The binder covered the mouth of the active site of a bacterial protein-tyrosine-phosphatase. That surface was made mostly of loops, which presented a tyrosine, a tryptophan, leucines and aspartates, and it was bordered by a short stretch of helix carrying two arginines.

Target sequence: MNKSPIRILFVCLGNICRSPLGEGIFKQLIREQGLEDRFVVDSAGTAGYHTGSLPDPGSRRAAQRRGYSIDDQRARQISSKDLEEFDYVIAMDRSNRRNIERLGKGTAKLLLLREFDPELRTEESDFDVPDPWSLGDDAFEETYMIIERSCRKLLHMLIDRHGLRIDRQN

The starting design was a helical minibinder of 76 residues: SLSLEEKIEKAGEIMKKLAKISERAYKILLQATLYSIEDPDNTDEQKRRLYKILINVLEDFDKEFAEKIRKSLENN

A model of the two together, with the target as the first chain:
Amino acid sequence: MNKSPIRILFVCLGNICRSPLGEGIFKQLIREQGLEDRFVVDSAGTAGYHTGSLPDPGSRRAAQRRGYSIDDQRARQISSKDLEEFDYVIAMDRSNRRNIERLGKGTAKLLLLREFDPELRTEESDFDVPDPWSLGDDAFEETYMIIERSCRKLLHMLIDRHGLRIDRQN
Amino acid sequence: SLSLEEKIEKAGEIMKKLAKISERAYKILLQATLYSIEDPDNTDEQKRRLYKILINVLEDFDKEFAEKIRKSLENN
């Protein structure tokens, strides 16, 4: 009998650029590790003005360049119910984190994604994933790579913390 | 110093000019304005008030985005 899945919600401002990539990338990573059935992965925004929209074309192109699609995603606004339903809520920047905190208390652990970035230098202390909206494909690529390497470390931490059995060949 | 409401109104004047010149420059200022409204130090009531101001400044040159915001407020 399998344990219930770990529920993860990626959150940015509008849920069209950054958090759709977080969701898509994390889904690819758990698939690579044979852990798809151990996770439920979703995304949301702190603001609601894009609700119902596809991910931004820049994010969709970035995924397509890697051979997968995020076109099944639709933007939605986070609510206090998410703080009860998800085990982890992963903010893309510090403004997102503070806005999530203002929704009230819940059982979810609130984390900042870029704290997992192995390339981040503490002296500069920029723990924000940059918002590439309207800045062109180079900005989306930079954002993609930050999210991907942060998600790899996040997944590693979750595997260790929850004792997940992975199919690895060392 | 200017209130956040006054800053949004002044940003709206600039956005109106930028929308005619460069979609990218317009969107950059719009994004900065949205971040200012969504500043976690603003209360939910203040955010709603600030969005109404932004709707008014966008009506003349970006009716589509103004409507997105308006619908978001109605579903609140």

All structures and binding effects described here were computed, and none was measured. Each trial made one substitution in the parent, meaning the best design up to that point.

The first trial, Lys68→Arg, changed a residue in the binder's fourth helix that only grazed the target's Tyr49, His50 and Ser53. Given this substitution, the model expected essentially unaltered binding, and the parent stayed. The arginine formed a hydrogen bond to Ser53. Elsewhere, binder Arg24 gained one to the backbone of target Ser134, while binder Pro40 lost its packing against target Asn99. These small changes may have offset each other.

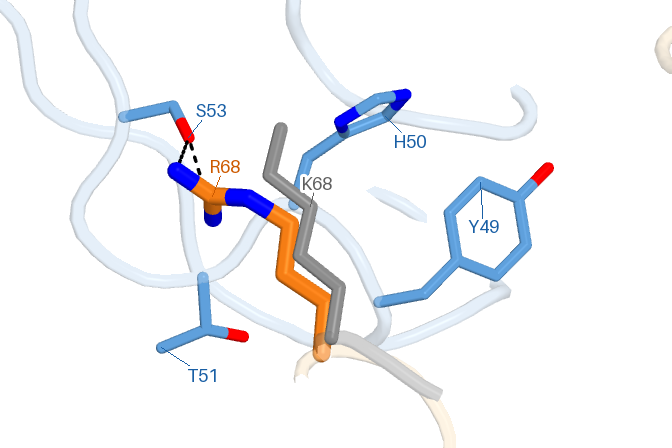
Lys68→Arg beside target Tyr49, His50, Thr51 and Ser53, with the old side chain in gray, the new one in orange and the target's residues in blue. The close-ups each come from a single predicted structure, whose polar contacts are dashed; only those that persist from model to model count as bonds in the text.

Lys68→Thr put a short, branched side chain in place of the same lightly touching lysine. Predicted affinity for the target worsened. Threonine still brushed Tyr49 and His50 but no longer reached Ser53. Since arginine had been tolerated, the position probably favored length or positive charge, and threonine is also less comfortable in a helix.

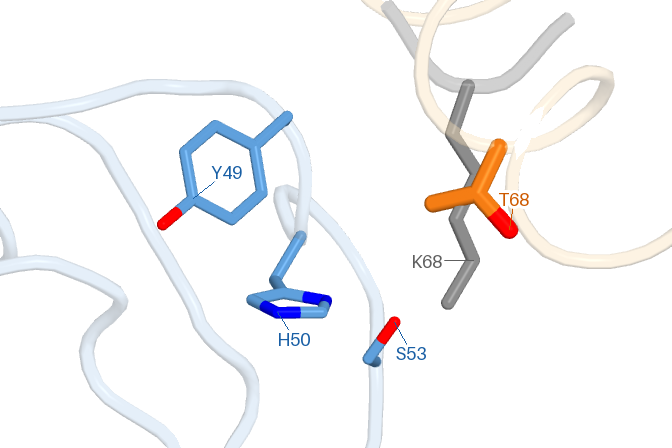
Lys68→Thr with target Tyr49, His50 and Ser53.

Ile69→Pro altered the next residue of that helix, which had only marginal contact with target Tyr49. In the prediction it appeared severely detrimental to binding, and the binder could no longer be placed reliably. Proline lacks the backbone amide hydrogen that a helix needs, so the likely cause was distortion of the helix rather than loss of so faint a contact.

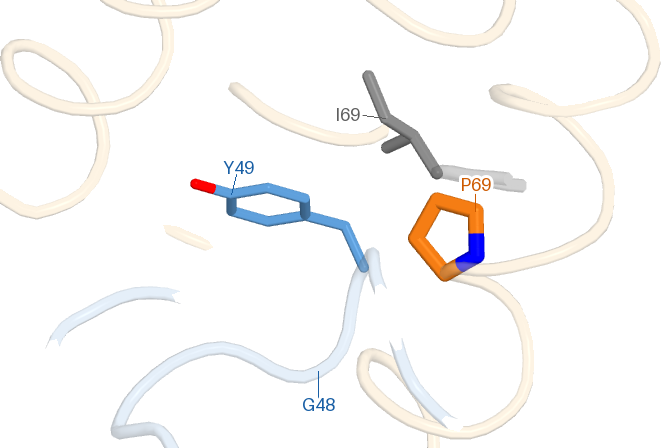
Ile69→Pro with target Gly48 and Tyr49.

Gln31→Tyr fell in the binder's second helix, where the glutamine hydrogen-bonded to target Asp131 and lay against Trp133. Relative to the parent, it made the modelled interaction weaker. The tyrosine rested on both target residues, but the hydrogen bond was gone. A bulky ring seemed a poor exchange for an amide that could donate to the aspartate.

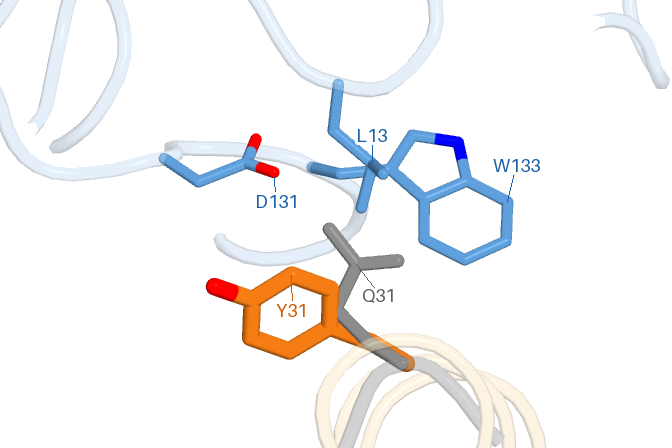
Gln31→Tyr with target Leu13, Asp131 and Trp133.

Phe65→Thr removed a ring in the fourth helix that sat against target Tyr49 and His50. Following this substitution, the complex was predicted to be far less stable, with no dependable binding arrangement. Threonine was probably too small and polar to cover those two rings, and the binder's own packing may also have suffered.

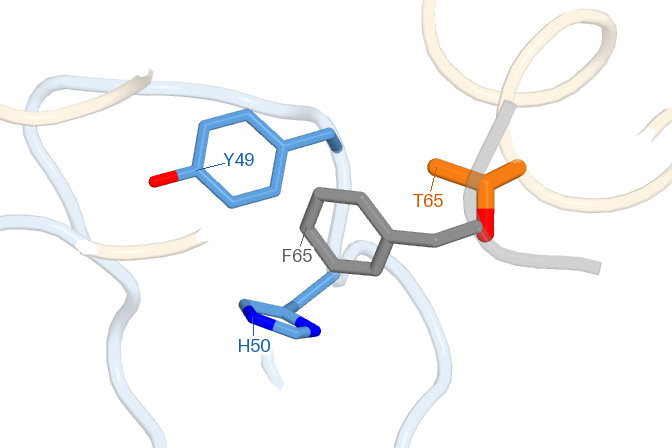
Phe65→Thr with target Tyr49 and His50.

Glu38→Ser shortened a residue at the end of the second helix. The glutamate lay against target Leu13 and Ala47, and its backbone hydrogen-bonded to Asn99. The computed effect on binding, judged against the parent, was a reduction. Serine kept the backbone bond but lost the packing, and a new hydrogen bond from binder Tyr35 to target Asp93 did not compensate. The missing reach, the missing charge or both could have been responsible.

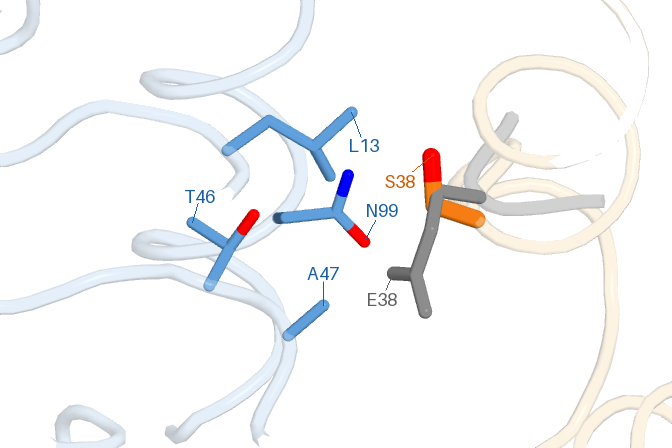
Glu38→Ser with target Leu13, Thr46, Ala47 and Asn99.

Asp41→Ser lay in the loop between the binder's second and third helices, where the aspartate formed a salt bridge with target Arg98. Given the serine, the model expected about the same binding, and the parent was retained. The bridge disappeared, leaving only a glancing contact with target Arg102. Salt bridges exposed to water often contribute little, which may have been the case here.

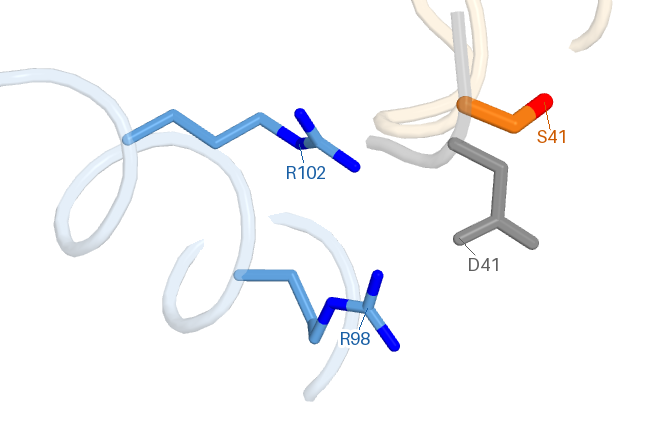
Asp41→Ser with target Arg98 and Arg102.

The eighth trial was Leu34→Met, at a second-helix leucine that contacted both Tyr49 and Trp133 of the target. Predicted affinity fell. Methionine stayed against Tyr49 but let go of Trp133. The branched leucine seemed better shaped to touch both rings at once than a flexible, unbranched chain of similar size.

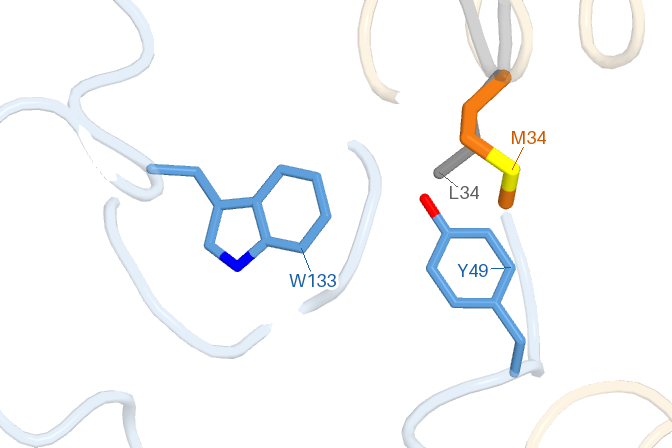
Leu34→Met with target Tyr49 and Trp133.

Gln31→Asn returned to the glutamine that bonded to target Asp131 and leaned on Trp133, shortening it by one carbon. This appeared beneficial to predicted binding, and the variant became the parent. Asparagine kept both interactions, and binder Tyr35 gained a hydrogen bond to target Asp93. That bond had also appeared with Glu38→Ser, so it was no guarantee of improvement. Taken with the tyrosine result at position 31, the gain suggested that a compact amide fitted best, perhaps because it had less flexibility to lose on binding.

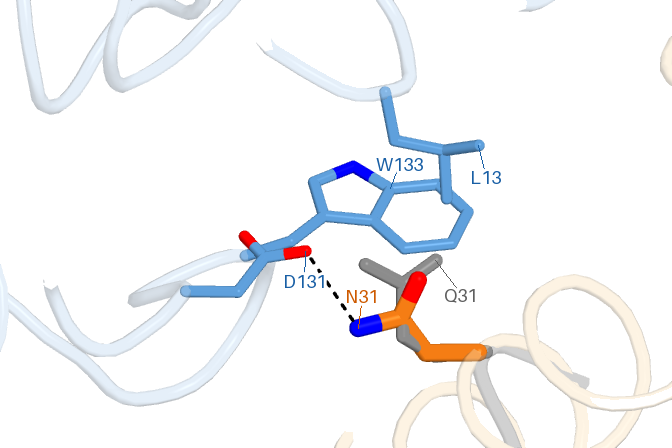
Gln31→Asn with target Leu13, Asp131 and Trp133.

Thr43→Trp enlarged a binder loop residue that had only skimmed target Arg102. Relative to the parent, now carrying Asn31, the predicted interaction became much weaker, and the model found no convincing placement for the binder. The threonine's faint contact did not explain so large an effect. The indole may have crowded the interface, or the loop may have needed threonine to hold its shape just ahead of the third helix.

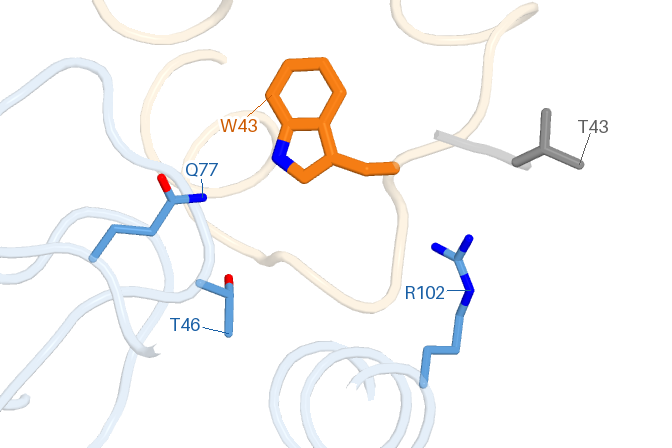
Thr43→Trp, laid onto the earlier design's pose, with target Thr46, Gln77 and Arg102.

Phe65→Ile exchanged aromatic for aliphatic at a position that, in this parent, touched target Trp133 as well as Tyr49 and His50. Following the substitution, the modelled complex was much less stable. Isoleucine made no consistent contact with the target, and binder Leu34 lost its hold on Trp133, although binder Asp39 picked up a salt bridge with target Arg98. As threonine had also fared badly, hydrophobicity alone seemed insufficient. The site probably needed the reach and flat face of the ring.

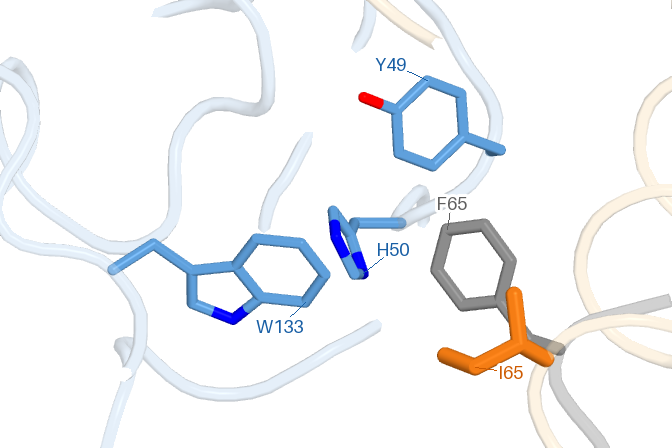
Phe65→Ile with target Tyr49, His50 and Trp133.

Asp41→Glu kept the charge of the loop aspartate paired with target Arg98 but lengthened the side chain. Its computed effect on binding was roughly neutral, and it was not adopted. The glutamate only brushed Arg98 and Arg102, without forming a bridge. Both serine and glutamate had now given up that pairing at no evident cost, suggesting that it bore little of the load.

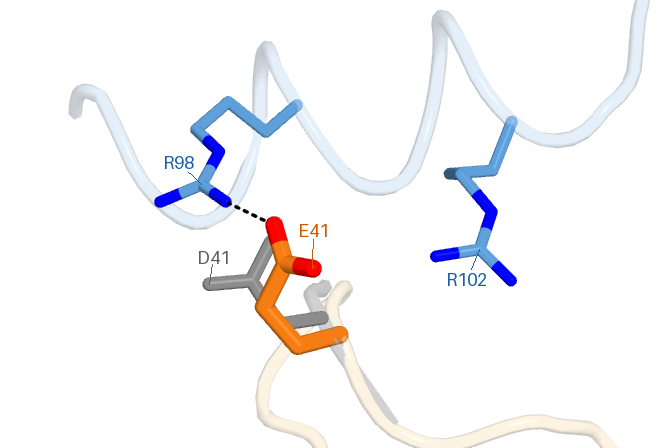
Asp41→Glu with target Arg98 and Arg102.

Asp44→Glu made the same extension at the start of the third helix, where the aspartate was just within reach of target Arg102. Given this change, the model expected little difference in binding, so the parent stood. The glutamate had no lasting contact with the target. Presumably there had been little to lose, and the charge near the arginine was preserved.

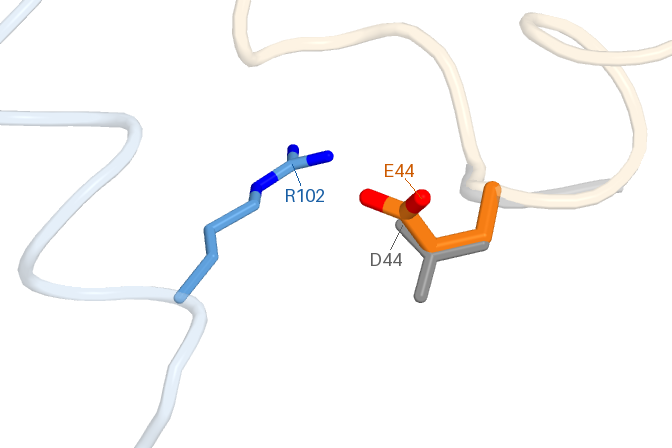
Asp44→Glu with target Arg102.

Next came Lys47→Arg in the third helix. The lysine hydrogen-bonded to target Asn99 while sitting close to the like charge of Arg102. Predicted affinity improved, and Arg47 joined Asn31 in the parent. Both the hydrogen bond and the nearby like charge remained, so the contacts did not account for the gain. Arginine's guanidinium group may have offered better bonding geometry, and its more diffuse charge may have been easier to accommodate beside another arginine.

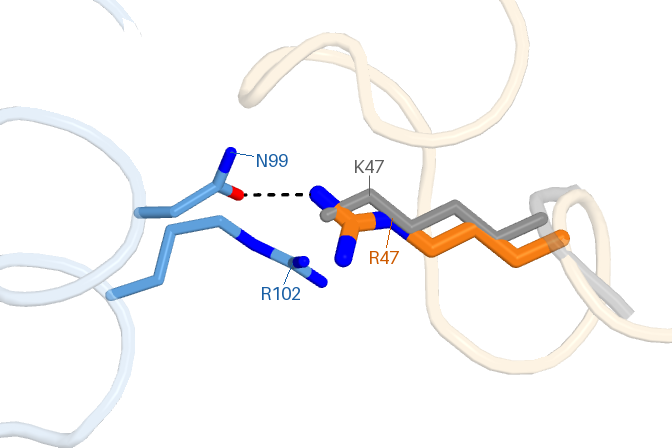
Lys47→Arg with target Asn99 and Arg102.

Glu38→Gln swapped the carboxylate for an amide on the residue that lay against target Leu13 and Ala47 and bonded through its backbone to Asn99. In the model it appeared highly detrimental to binding, leaving the binder without a well-defined position. Glutamine is nearly the same size as glutamate and serine had also lost ground, so the negative charge probably mattered, perhaps because this face of the target carried several arginines. The contacts did not reveal why glutamine fared worse than serine.

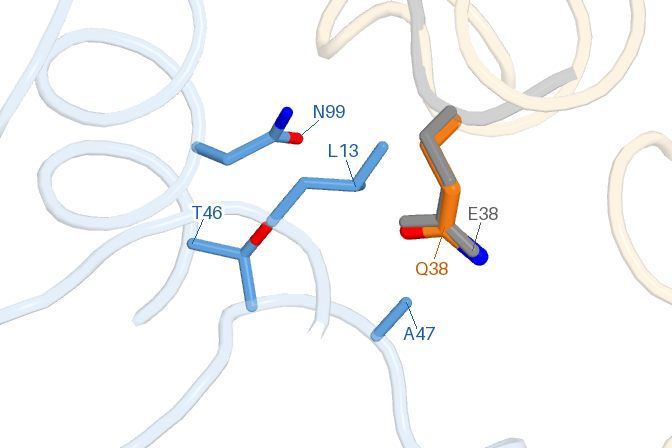
Glu38→Gln, laid onto the earlier design's pose, with target Leu13, Thr46, Ala47 and Asn99.

Ser72→Asp placed an acid in the fourth helix, where the serine rested against target Tyr49. Relative to the parent, it made the predicted interaction stronger, and it was carried forward. The aspartate kept the Tyr49 contact and extended to Gly48. Fuller coverage of this target loop was a plausible reason, and with no salt bridge at the new residue, the role of its charge remained uncertain.

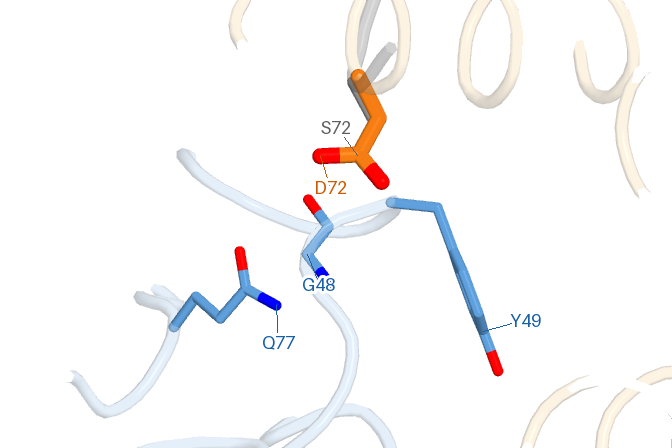
Ser72→Asp with target Gly48, Tyr49 and Gln77.

Arg47→His replaced the binder arginine that bonded to target Asn99 near Arg102. Following this substitution, the computed complex was less stable, and the parent was kept. Histidine made no persistent target contact. Binder Tyr35 gained packing against target Ser95, while binder Phe65 lost it against target His50. Histidine is mostly uncharged and should have eased any repulsion, so the results with all three residues suggested that reaching Asn99 mattered more.

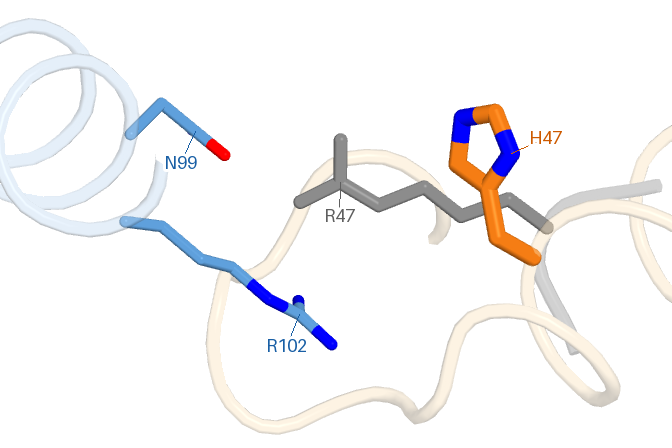
Arg47→His with target Asn99 and Arg102.

The best design overall carried Gln31→Asn, Lys47→Arg and Ser72→Asp. It was predicted to bind far better than the starting design, and its interface was modelled with confidence. In that model, binder Asp44 formed a salt bridge with target Arg102 and binder Lys68 hydrogen-bonded to target His50, while the bond from Tyr35 to target Asp93 was absent.

Final sequence: SLSLEEKIEKAGEIMKKLAKISERAYKILLNATLYSIEDPDNTDEQRRRLYKILINVLEDFDKEFAEKIRKDLENN

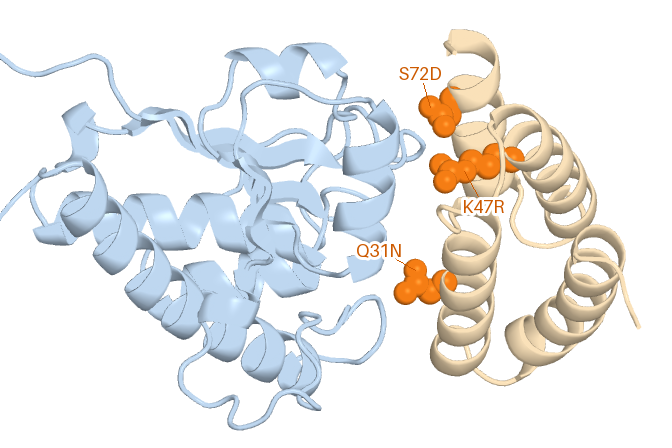
The whole final complex, with the target in pale blue, the binder in pale orange and the side chains that differ from the start as orange spheres.

The predictions favored a binder that fitted closely around the target's Tyr49, His50 and Trp133, with an aromatic ring at binder position 65, leucine at 34 and aspartate at 72. They preferred a small amide at 31 to bond with target Asp131, glutamate at 38 against target Leu13 and Ala47, and a long hydrogen-bond donor at 47, best of all arginine, to reach target Asn99. Binder Tyr35 bonded to target Arg18 and Asp131, and binder Arg24, Lys27, Ile28 and Leu30 together covered target Trp133 to Leu135, but these were never varied, so their importance was untested.

Position 68 accepted either long basic residue, and positions 41 and 44 tolerated the substitutions tried. The predictions argued most strongly against removing the ring at 65, exchanging the acid at 38 for its amide, putting tryptophan at 43 or placing proline in the fourth helix. They also disfavored a bulky ring at 31, methionine at 34 and shorter side chains at 38, 47 and 68.